# Varying a nanobody against 2-C-methyl-D-erythritol 4-phosphate cytidylyltransferase

The target was 2-C-methyl-D-erythritol 4-phosphate cytidylyltransferase from Prochlorococcus marinus.

Target sequence: MHFLIPAAGSGSRMKAGKNKLLIDLEGESLIYWTLKSVFSASSTNWVGIIGQPKDKELLLNSAKNFAHKVHWINGGDTRQESVFNGLKALPKDAEKVLIHDGARCLINPELIDQCANQLDQNEAVILATKVTDTIKIVDNEGFIKETPDRNYLWAAQTPQGFLVDRLKKAHTMAIDKNWKVTDDASLFEMLNWKVKIIEGTYSNIKITSPIDLKIAKLFVKNSTPS

Starting nanobody, numbered sequentially along its chain: QVQLVESGGGLVQAGGSLRLSCAASGFTVSGRSSGWYRQAPGKQRELVAAIASGGLTAYADFVKGRFTISRGNAKNTVYLQMNSLSVEDTAVYYCATDPEAPGGELSEEYWGQGTQVTVSS

Modelled complex:
């Protein structure tokens, strides 16, 4: 299984002034914990980190013993462009790829392997969790428009897994049609291609805020990344 | 204007219960991470419980099993149910929510004023 880890984002939300994947979590960087989980999965045999050139040295240094096992890929201006750059950098014989957010450092390696296995029978899979909160759709003035039925609502996570040739085609068509998306599964949906959900865990949070970091600290302090 | 207002504190006998409320205005608590912290006299503020944007709950070791954090989106409020209280739980309790308030480039957690909890023996 080939892995791509988008790491080109800024740390503006975390007020780090630098890439948030370099932020310390119990003595190691966020990216270190993510790589520890990824390399703990039995299906992992190739990992690419997609980042800005200015971050390369710092990210690889913070990856410590994992640095010699990863492939560096220069990112684009957006997550979508960075993933496409990663797809083009995959070995020619790569058939399947998992895309995983570097800020999801608590991912369970067993769920990584489940995603990899499901690509034997599916062209695309994602982790997702059932929505527990009531969701409101609001207008630009902050008034509630409607309440969707949450029984049909799921919160998307990563890994997101794809057949490489299908995902490359989807990204190429997105460029031609000027589609902008926040995840790779959305490209399949816009093409009416099927995406299978695997139920993830609520502990597989994306660290985007100071409180998220404190939550992650509690999970990492006495356990391995999951 | 963004505000967090804690309520539900007070004096309680050891073994008793309190429910703290943190009402938010000017932004929604749904889809945001929130936490309860406490500060006893002469001590540093410490995390008691947190709830992630996606609903994951986490608790400090000293309160695990006795307290429950939850989010009531209909009332735009974060709750802390505190059971089996002891004298060591006496502190000012603060609510915090992460800085992605509307318009939001806040770099730090947004904090309430705090509510006093006093547990008598």
């Amino acid at each position: 299984m080939h892995f791509l880890i988008p790491a080109a984002g800024s740390g503006s939300r975390m007020k780090a002034g630098k890439n948030k994947l370099l932020i310390d979590l119990e003595g190691e960087s966020l990216i270190y914990w993510t790589l520890k989980s990824v390399f703990s999965a039995s299906s992992t045999n190739w990992v690419g980190i997609i980042g800005q050139p200015k971050d390369k040295e710092l990210l690889l240094n913070s990856a410590k013993n994992f640095a010699h096992k990863v492939h560096w890929i220069n990112g684009g201006d957006t997550r979508q462009e960075s993933v496409f750059n990663g797809l083009k950098a995959l070995p020619k014989d790569a058939e399947k790829v998992l895309i995983h957010d570097g800020a999801r450092c608590l991912i369970n390696p067993e769920l990584i392997d489940q995603c990899a296995n499901q690509l034997d029978q599916n062209e695309a899979v994602i982790l997702a969790t059932k929505v527990t909160d009531t969701i409101k759709i609001v207008d630009n003035e902050g008034f509630i428009k409607e309440t969707p039925d949450r029984n049909y609502l799921w919160a998307a996570q990563t890994p997101q897994g794809f057949l490489v040739d299908r995902l490359k085609k989807a990204h190429t068509m997105a460029i031609d049609k000027n589609w902008k998306v926040t995840d790779d599964a959305s490209l399949f949906e816009m093409l009416n291609w099927k995406v299978k959900i695997i139920e993830g865990t609520y502990s597989n949070i994306k660290i985007t805020s100071p409180i998220d970091l404190k939550i992650a600290k509690l999970f990492v302090k006495n356990s391995t990344p999951s | 204007q963004v505000q967090l207002v804690e309520s539900g504190g007070g004096l309680v006998q050891a073994g008793g219960s309190l429910r703290l409320s943190c009402a938010a205005s000017g932004f929604t608590v749904s889809g945001r991470s929130s936490g309860w912290y406490r500060q006893a006299p002469g001590k540093q503020r410490e995390l008691v419980a947190a709830i992630a944007s996606g609903g994951l709950t986490a608790y400090a070791d000293f309160v695990k099993g006795r307290f429950t954090i939850s989010r009531g989106n209909a009332k735009n409020t974060v709750y802390l149910q505190m059971n089996s209280l002891s004298v060591e739980d006496t502190a000012v309790y603060y609510c915090a929510t992460d800085p992605e308030a509307p318009g939001g480039e806040l770099s730090e957690e947004y904090w309430g004023q705090g509510t006093q909890v006093t547990v008598s023996s």

All structures and binding effects were computed from models rather than measured.

## Trial 1: S30R and S33L

In CDR1, S30 grazed target D133 and T134, while S33 rested against target I211 and hydrogen-bonded to D212. With arginine and leucine in their places, the variant ranked far lower than the start, which remained the current lead. No reliable pose emerged. Leucine cannot make serine's hydrogen bond, a plausible cost, although either mutation could have been responsible.

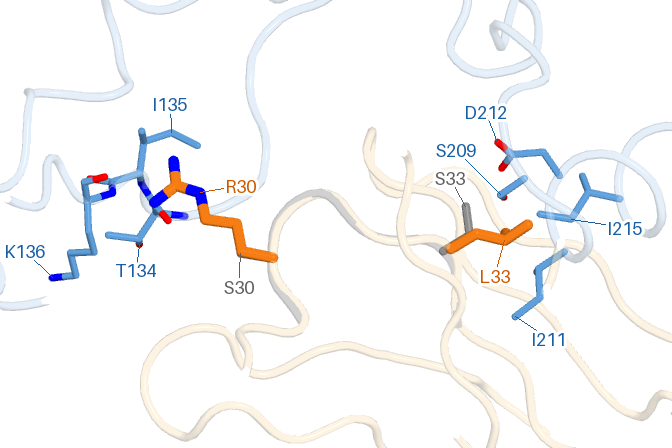
S30R and S33L overlaid on the earlier pose near target T134, I211 and D212, with old side chains gray, new ones orange and target residues blue. These views use one predicted model apiece and draw its polar contacts as dashes; the description keeps to bonds found in a majority of the models.

## Trial 2: P102E

P102, in CDR3, had no consistent contact with the target. Replacing it with glutamate left predicted affinity about level, and the mutation was not kept. Glutamate found no steady partner either, which probably explains the indifference.

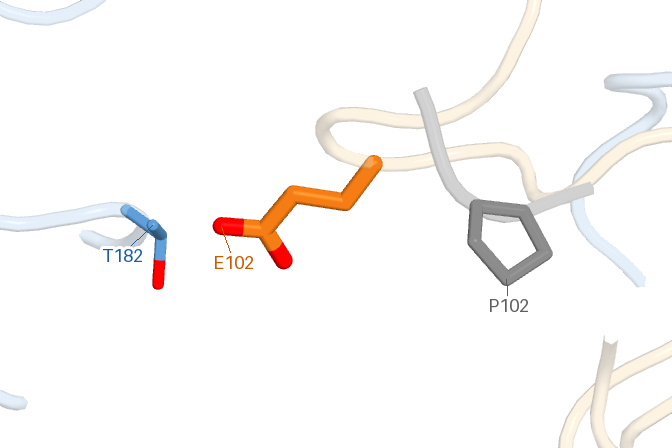
P102E near target T182, with the earlier binder overlaid on the new pose.

## Trial 3: L56N and S107Q

L56 of CDR2 lay against target Y202, S203, I205 and F219, whereas S107 of CDR3 had no regular partner. The two amide substitutions made the modelled interaction much weaker and were dropped. The binding pose was uncertain, but a small, polar asparagine would be expected to suit that largely hydrophobic patch poorly.

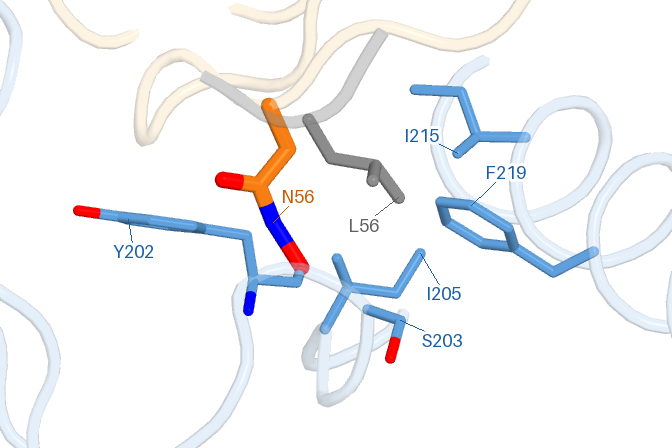
L56N with target Y202, I205 and F219.

## Trial 4: L56Y

The same leucine, beside target Y202 and F219, became tyrosine. Predicted affinity increased greatly, making this variant the current lead. Y56 retained target Y202 and S203 but exchanged I205 and F219 for I215, and binder A58 gained contact with target L218. The broad aromatic ring probably fitted this surface between loop and helix better.

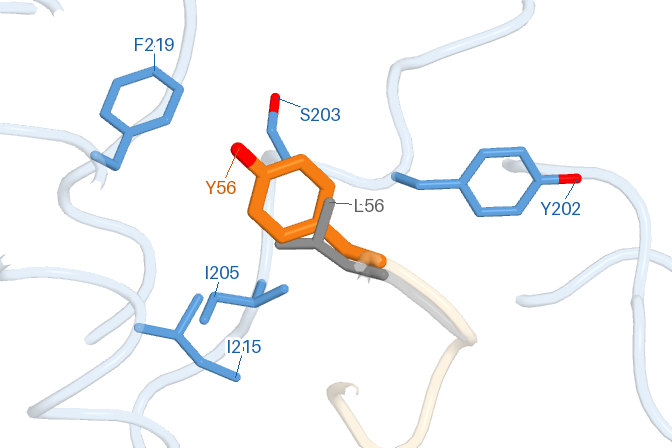
L56Y with target Y202, S203 and I215.

## Trial 5: G104Y and S107A

Within CDR3, G104 made no steady contact and S107 only brushed target P210. The variant with tyrosine and alanine ranked higher and became the current lead.

Y104 settled against target K18, N19 and D55, hydrogen-bonding to D55. Backbone-to-backbone hydrogen bonds joined Y104 to target K20 and A107 to target T208, while binder G103 and E105 bonded to target K20 and G17, respectively. Replacing flexible glycine with an anchoring ring may have seated the whole loop, though the two mutations were not tested separately.

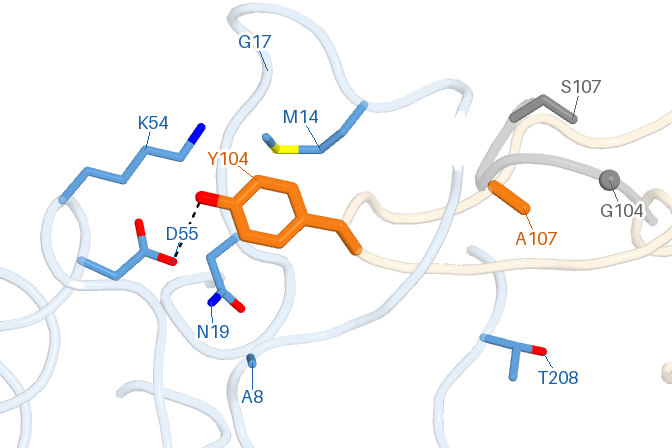
G104Y and S107A near target N19, D55 and T208, with the earlier binder overlaid on the new pose.

## Trial 6: L106M and A107F

L106 of CDR3 nestled among target K20, I23, T208, S209 and P210, beside the backbone bond from binder A107 to target T208. Predicted affinity decreased sharply with methionine and phenylalanine, so neither was kept. Both merely skimmed target P210, and binder G103 and Y104 lost their bonds to target K20. The altered shapes apparently unseated the loop.

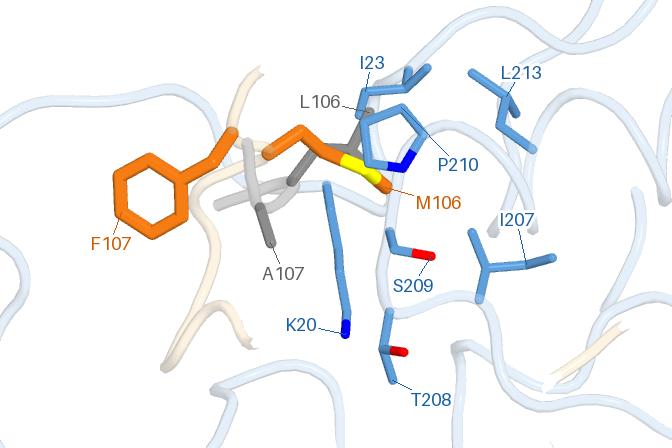
L106M and A107F with target K20, T208 and P210.

## Trial 7: Y56L and P102E

In the current lead, Y56 touched target Y202, S203 and I215, and P102 now leaned on target T208. Restoring leucine while adding glutamate gave a far lower ranking, and the lead stood. L56 resumed its original contacts, E102 had no steady partner, and binder Y104 lost its bond to target D55. Given trial 4, removing Y56 probably accounted for part of the decline.

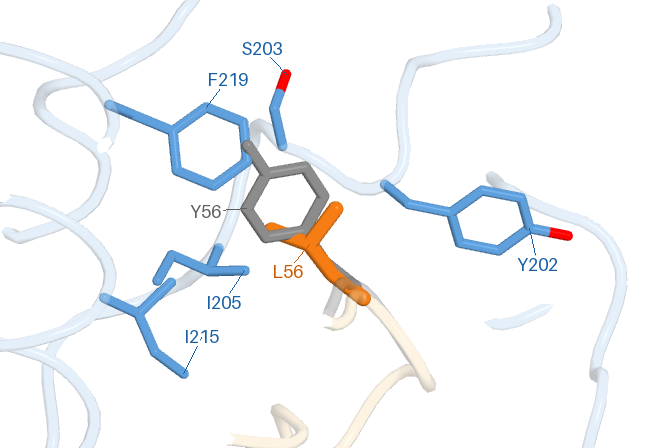
Y56L with target Y202, I205, I215 and F219.

## Trial 8: S33N and A107N

Asparagine replaced both S33, hydrogen-bonded to target D212, and A107, bonded through its backbone to target T208. The pair was expected to reduce affinity greatly and was discarded. The binder could not be placed reliably. Either site may lack room for a larger side chain, even a polar one.

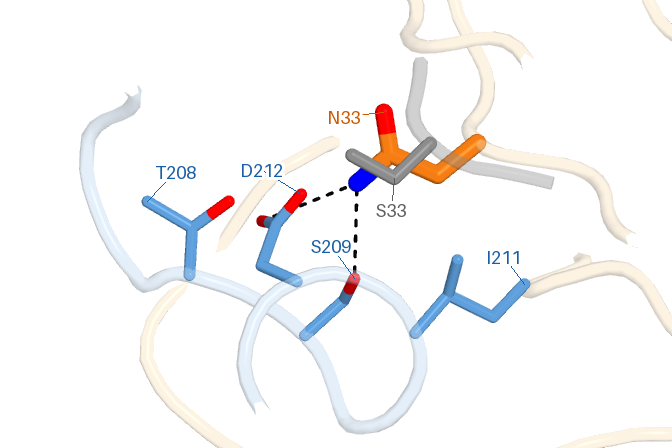
S33N with target I211 and D212.

## Trial 9: P102E

P102, resting on target T208, was changed to glutamate alone. The modelled interaction got weaker, so proline stayed. E102 only grazed target R13 and T208, and binder Y104 lost contact with target K18. This mutation had been neutral in trial 2, suggesting that proline mattered once the loop lay against the target.

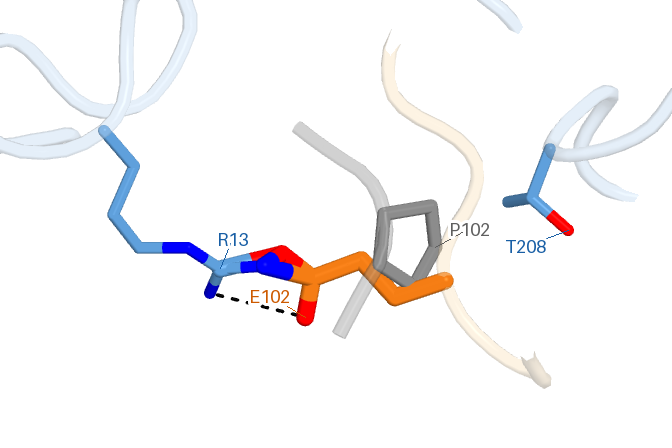
P102E with target R13 and T208.

## Trial 10: G35F and P102L

G35 of CDR1 lightly touched target I211, and P102 met target T208. With larger hydrophobic residues at both, the variant ranked far below the current lead and was set aside. No dependable pose was available to explain this, although phenylalanine could be hard to accommodate in a space left by glycine.

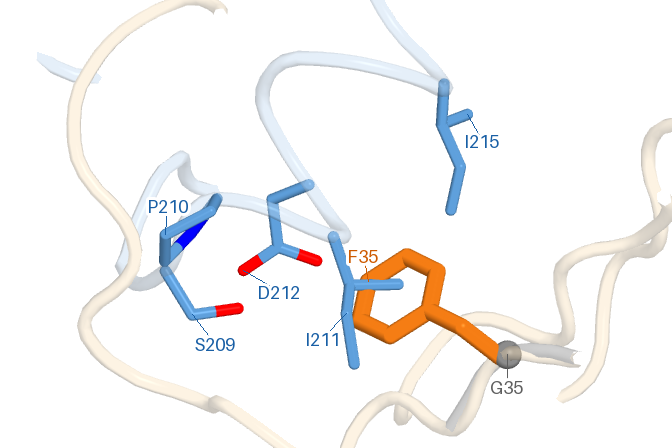
G35F overlaid on the earlier pose near target P210, I211 and D212.

## Trial 11: D98S and E109L

In CDR3, D98 hydrogen-bonded to target T208 and touched S209, but sat near the similarly charged target D212. Binder E109 lay against target P210 and I211. Replacing both acids was expected to enhance affinity, and the variant became the current lead.

S98 kept only a faint contact with target S209, while L109 covered target P210 and I211. Relief of charge repulsion, a better hydrophobic match, or both may have outweighed the lost hydrogen bond.

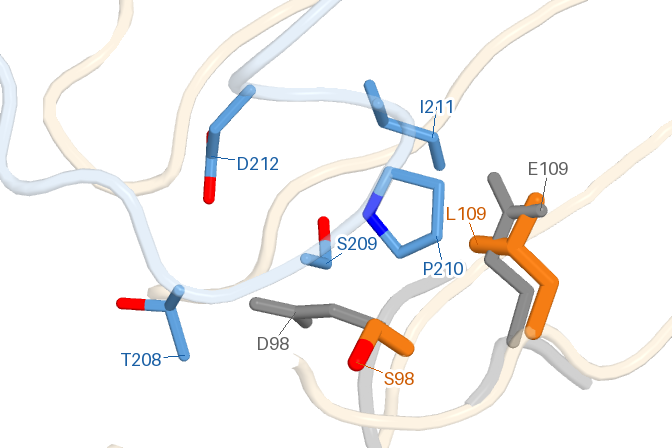
D98S and E109L with target S209, P210, I211 and D212.

## Trial 12: A50R and G103D

A50 of CDR2 contacted target I215, and the backbone of G103 in CDR3 bonded to target K20. Introducing the two charged residues decreased predicted affinity steeply, leaving the lead unchanged. No trustworthy pose resulted. Arginine may have crowded a hydrophobic contact, or aspartate may have disturbed a turn that needed glycine.

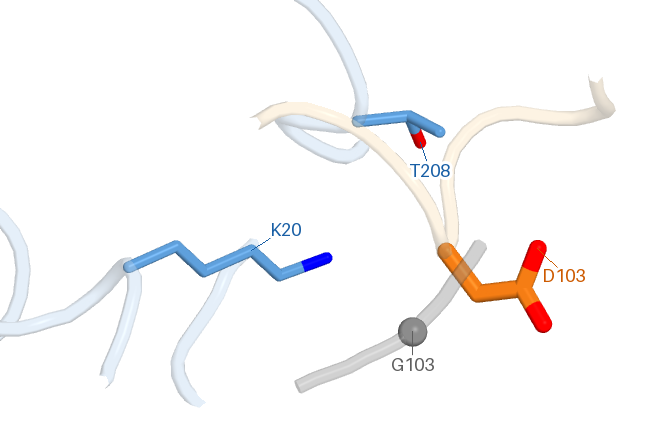
G103D overlaid on the earlier pose near target K20 and T208.

## Trial 13: G31K and S33E

In CDR1, G31 brushed target D133, while S33 held its hydrogen bond to target D212. The modelled interaction became much weaker with lysine and glutamate, and both were rejected. K31 found no steady partner. E33 bonded to target T208 and S209 but brought negative charge beside D212, and binder Y104 lost its bond to target D55. Repulsion probably cost more than the new bonds returned.

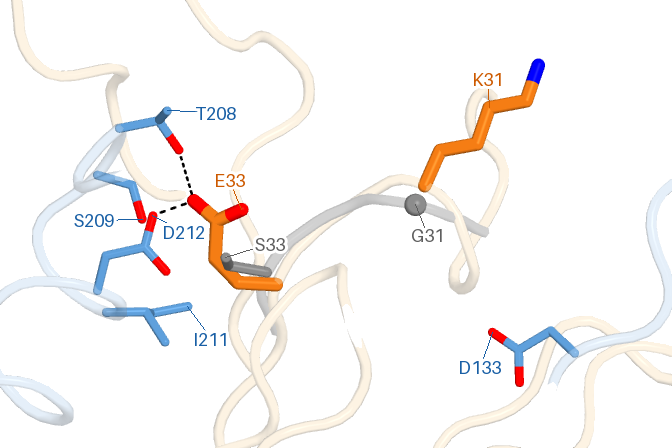
G31K and S33E with target D133, T208, S209 and D212.

## Trial 14: G31E

G31, at the fringe of the interface by target D133, became glutamate. The ranking was essentially unchanged, and glycine was retained. E31 made no consistent contact, so its charge presumably stayed clear of the target's aspartate.

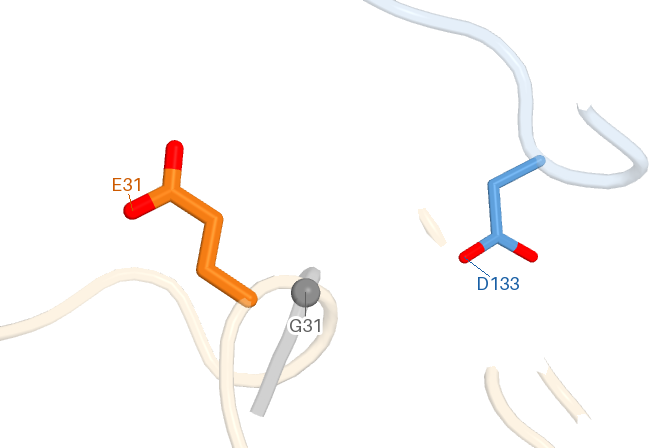
G31E with target D133.

## Trial 15: E105V

E105 of CDR3 touched target K15 and G17 and hydrogen-bonded to the latter's backbone. Valine gave about the same predicted affinity and was not adopted. It kept contact with target G17 without the hydrogen bond, suggesting that the bond added little or that a new contact between binder A52 and target I205 compensated.

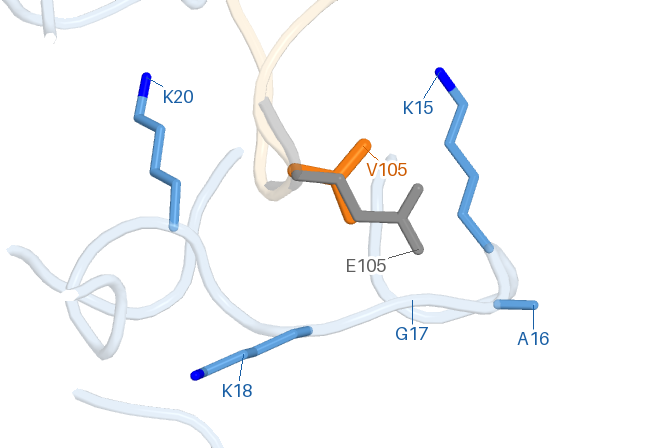
E105V with target K15 and G17.

## Trial 16: S34E and L109G

S34 of CDR1 only skimmed target I211, whereas L109 lay on target P210 and I211. This pair of mutations ranked far lower and was dropped. E34 remained marginal, G109 made no steady contact, and binder Y104 parted from target S12 and D55. Losing leucine's hydrophobic support may have loosened CDR3, though the added charge could also have contributed.

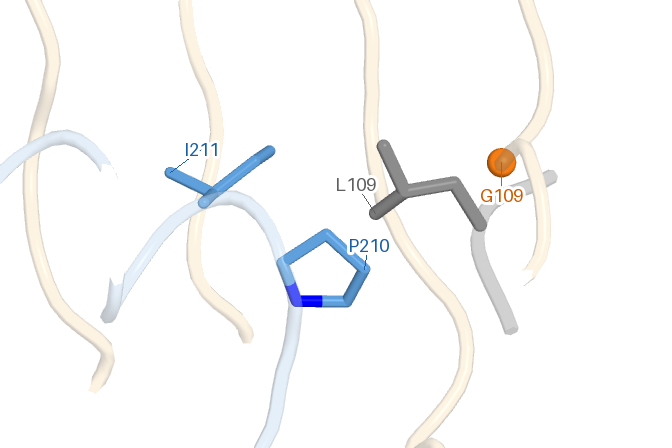
L109G with target P210 and I211.

## Trial 17: A50M and Y104K

A50 touched target I215, while Y104 spanned target S12, K15, K18, N19 and D55. Methionine and lysine together were expected to reduce affinity markedly, so the current lead held. M50 reached target I211, K214 and I215. K104 kept target N19 and the backbone bond to K20, and formed a salt bridge with target D55, but approached the positive target K54. Lost ring contacts and repulsion plausibly outweighed the bridge, although crowding by methionine could not be excluded.

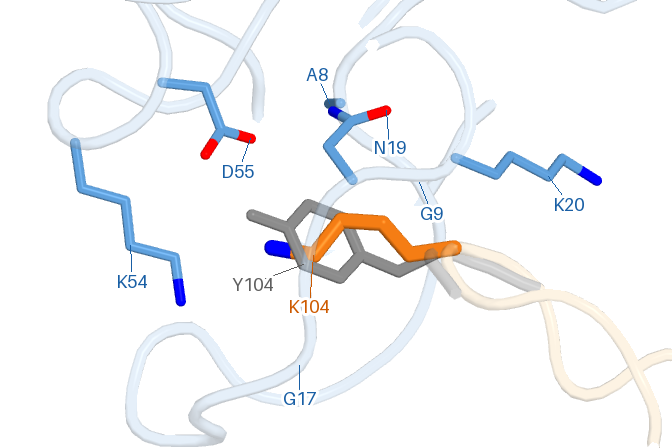
Y104K with target N19, K54 and D55.

## The best design and what the target favors

The best design came from trial 11 and carried L56Y, D98S, G104Y, S107A and E109L. It ranked far higher than the start, with a confidently predicted interface.

Final sequence: QVQLVESGGGLVQAGGSLRLSCAASGFTVSGRSSGWYRQAPGKQRELVAAIASGGYTAYADFVKGRFTISRGNAKNTVYLQMNSLSVEDTAVYYCATSPEAPGYELAELYWGQGTQVTVSS

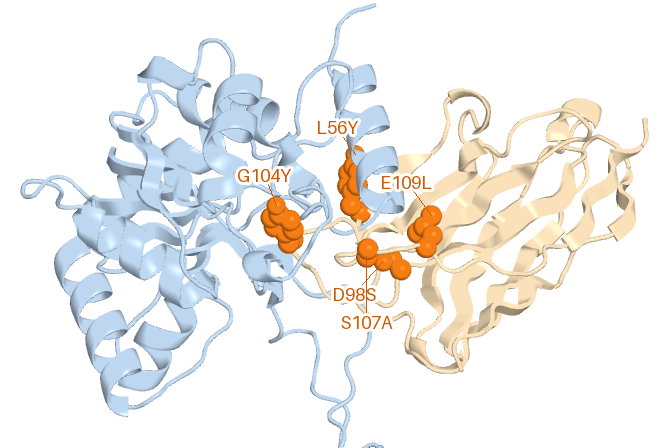
The final complex, with the target pale blue, the binder pale orange and side chains that differ from the start as orange spheres.

Along the target helix from P210 to F219, the predictions favor hydrophobic cover from binder L47, A50, A58 and L109, with tyrosine at 56 bridging target I215 and Y202. They also favor a small hydrogen-bond donor at binder position 33, facing target D212. Framework residues R71 and N73 held target D133 but were never varied.

In CDR3, the favored arrangement has proline at 102, glycine at 103, tyrosine at 104, leucine at 106 and alanine at 107, with backbone bonds to target K20 and T208. Binder positions 31 and 105 each tolerated a lone substitution.

The predictions argue against acidic side chains near target D212, positive charge near target K54, extra bulk at binder positions 33, 35, 50 and 107, and loss of hydrophobic surface at 56 or 109. Most of these cautions rest on paired mutations, so the contribution of each position remains an inference.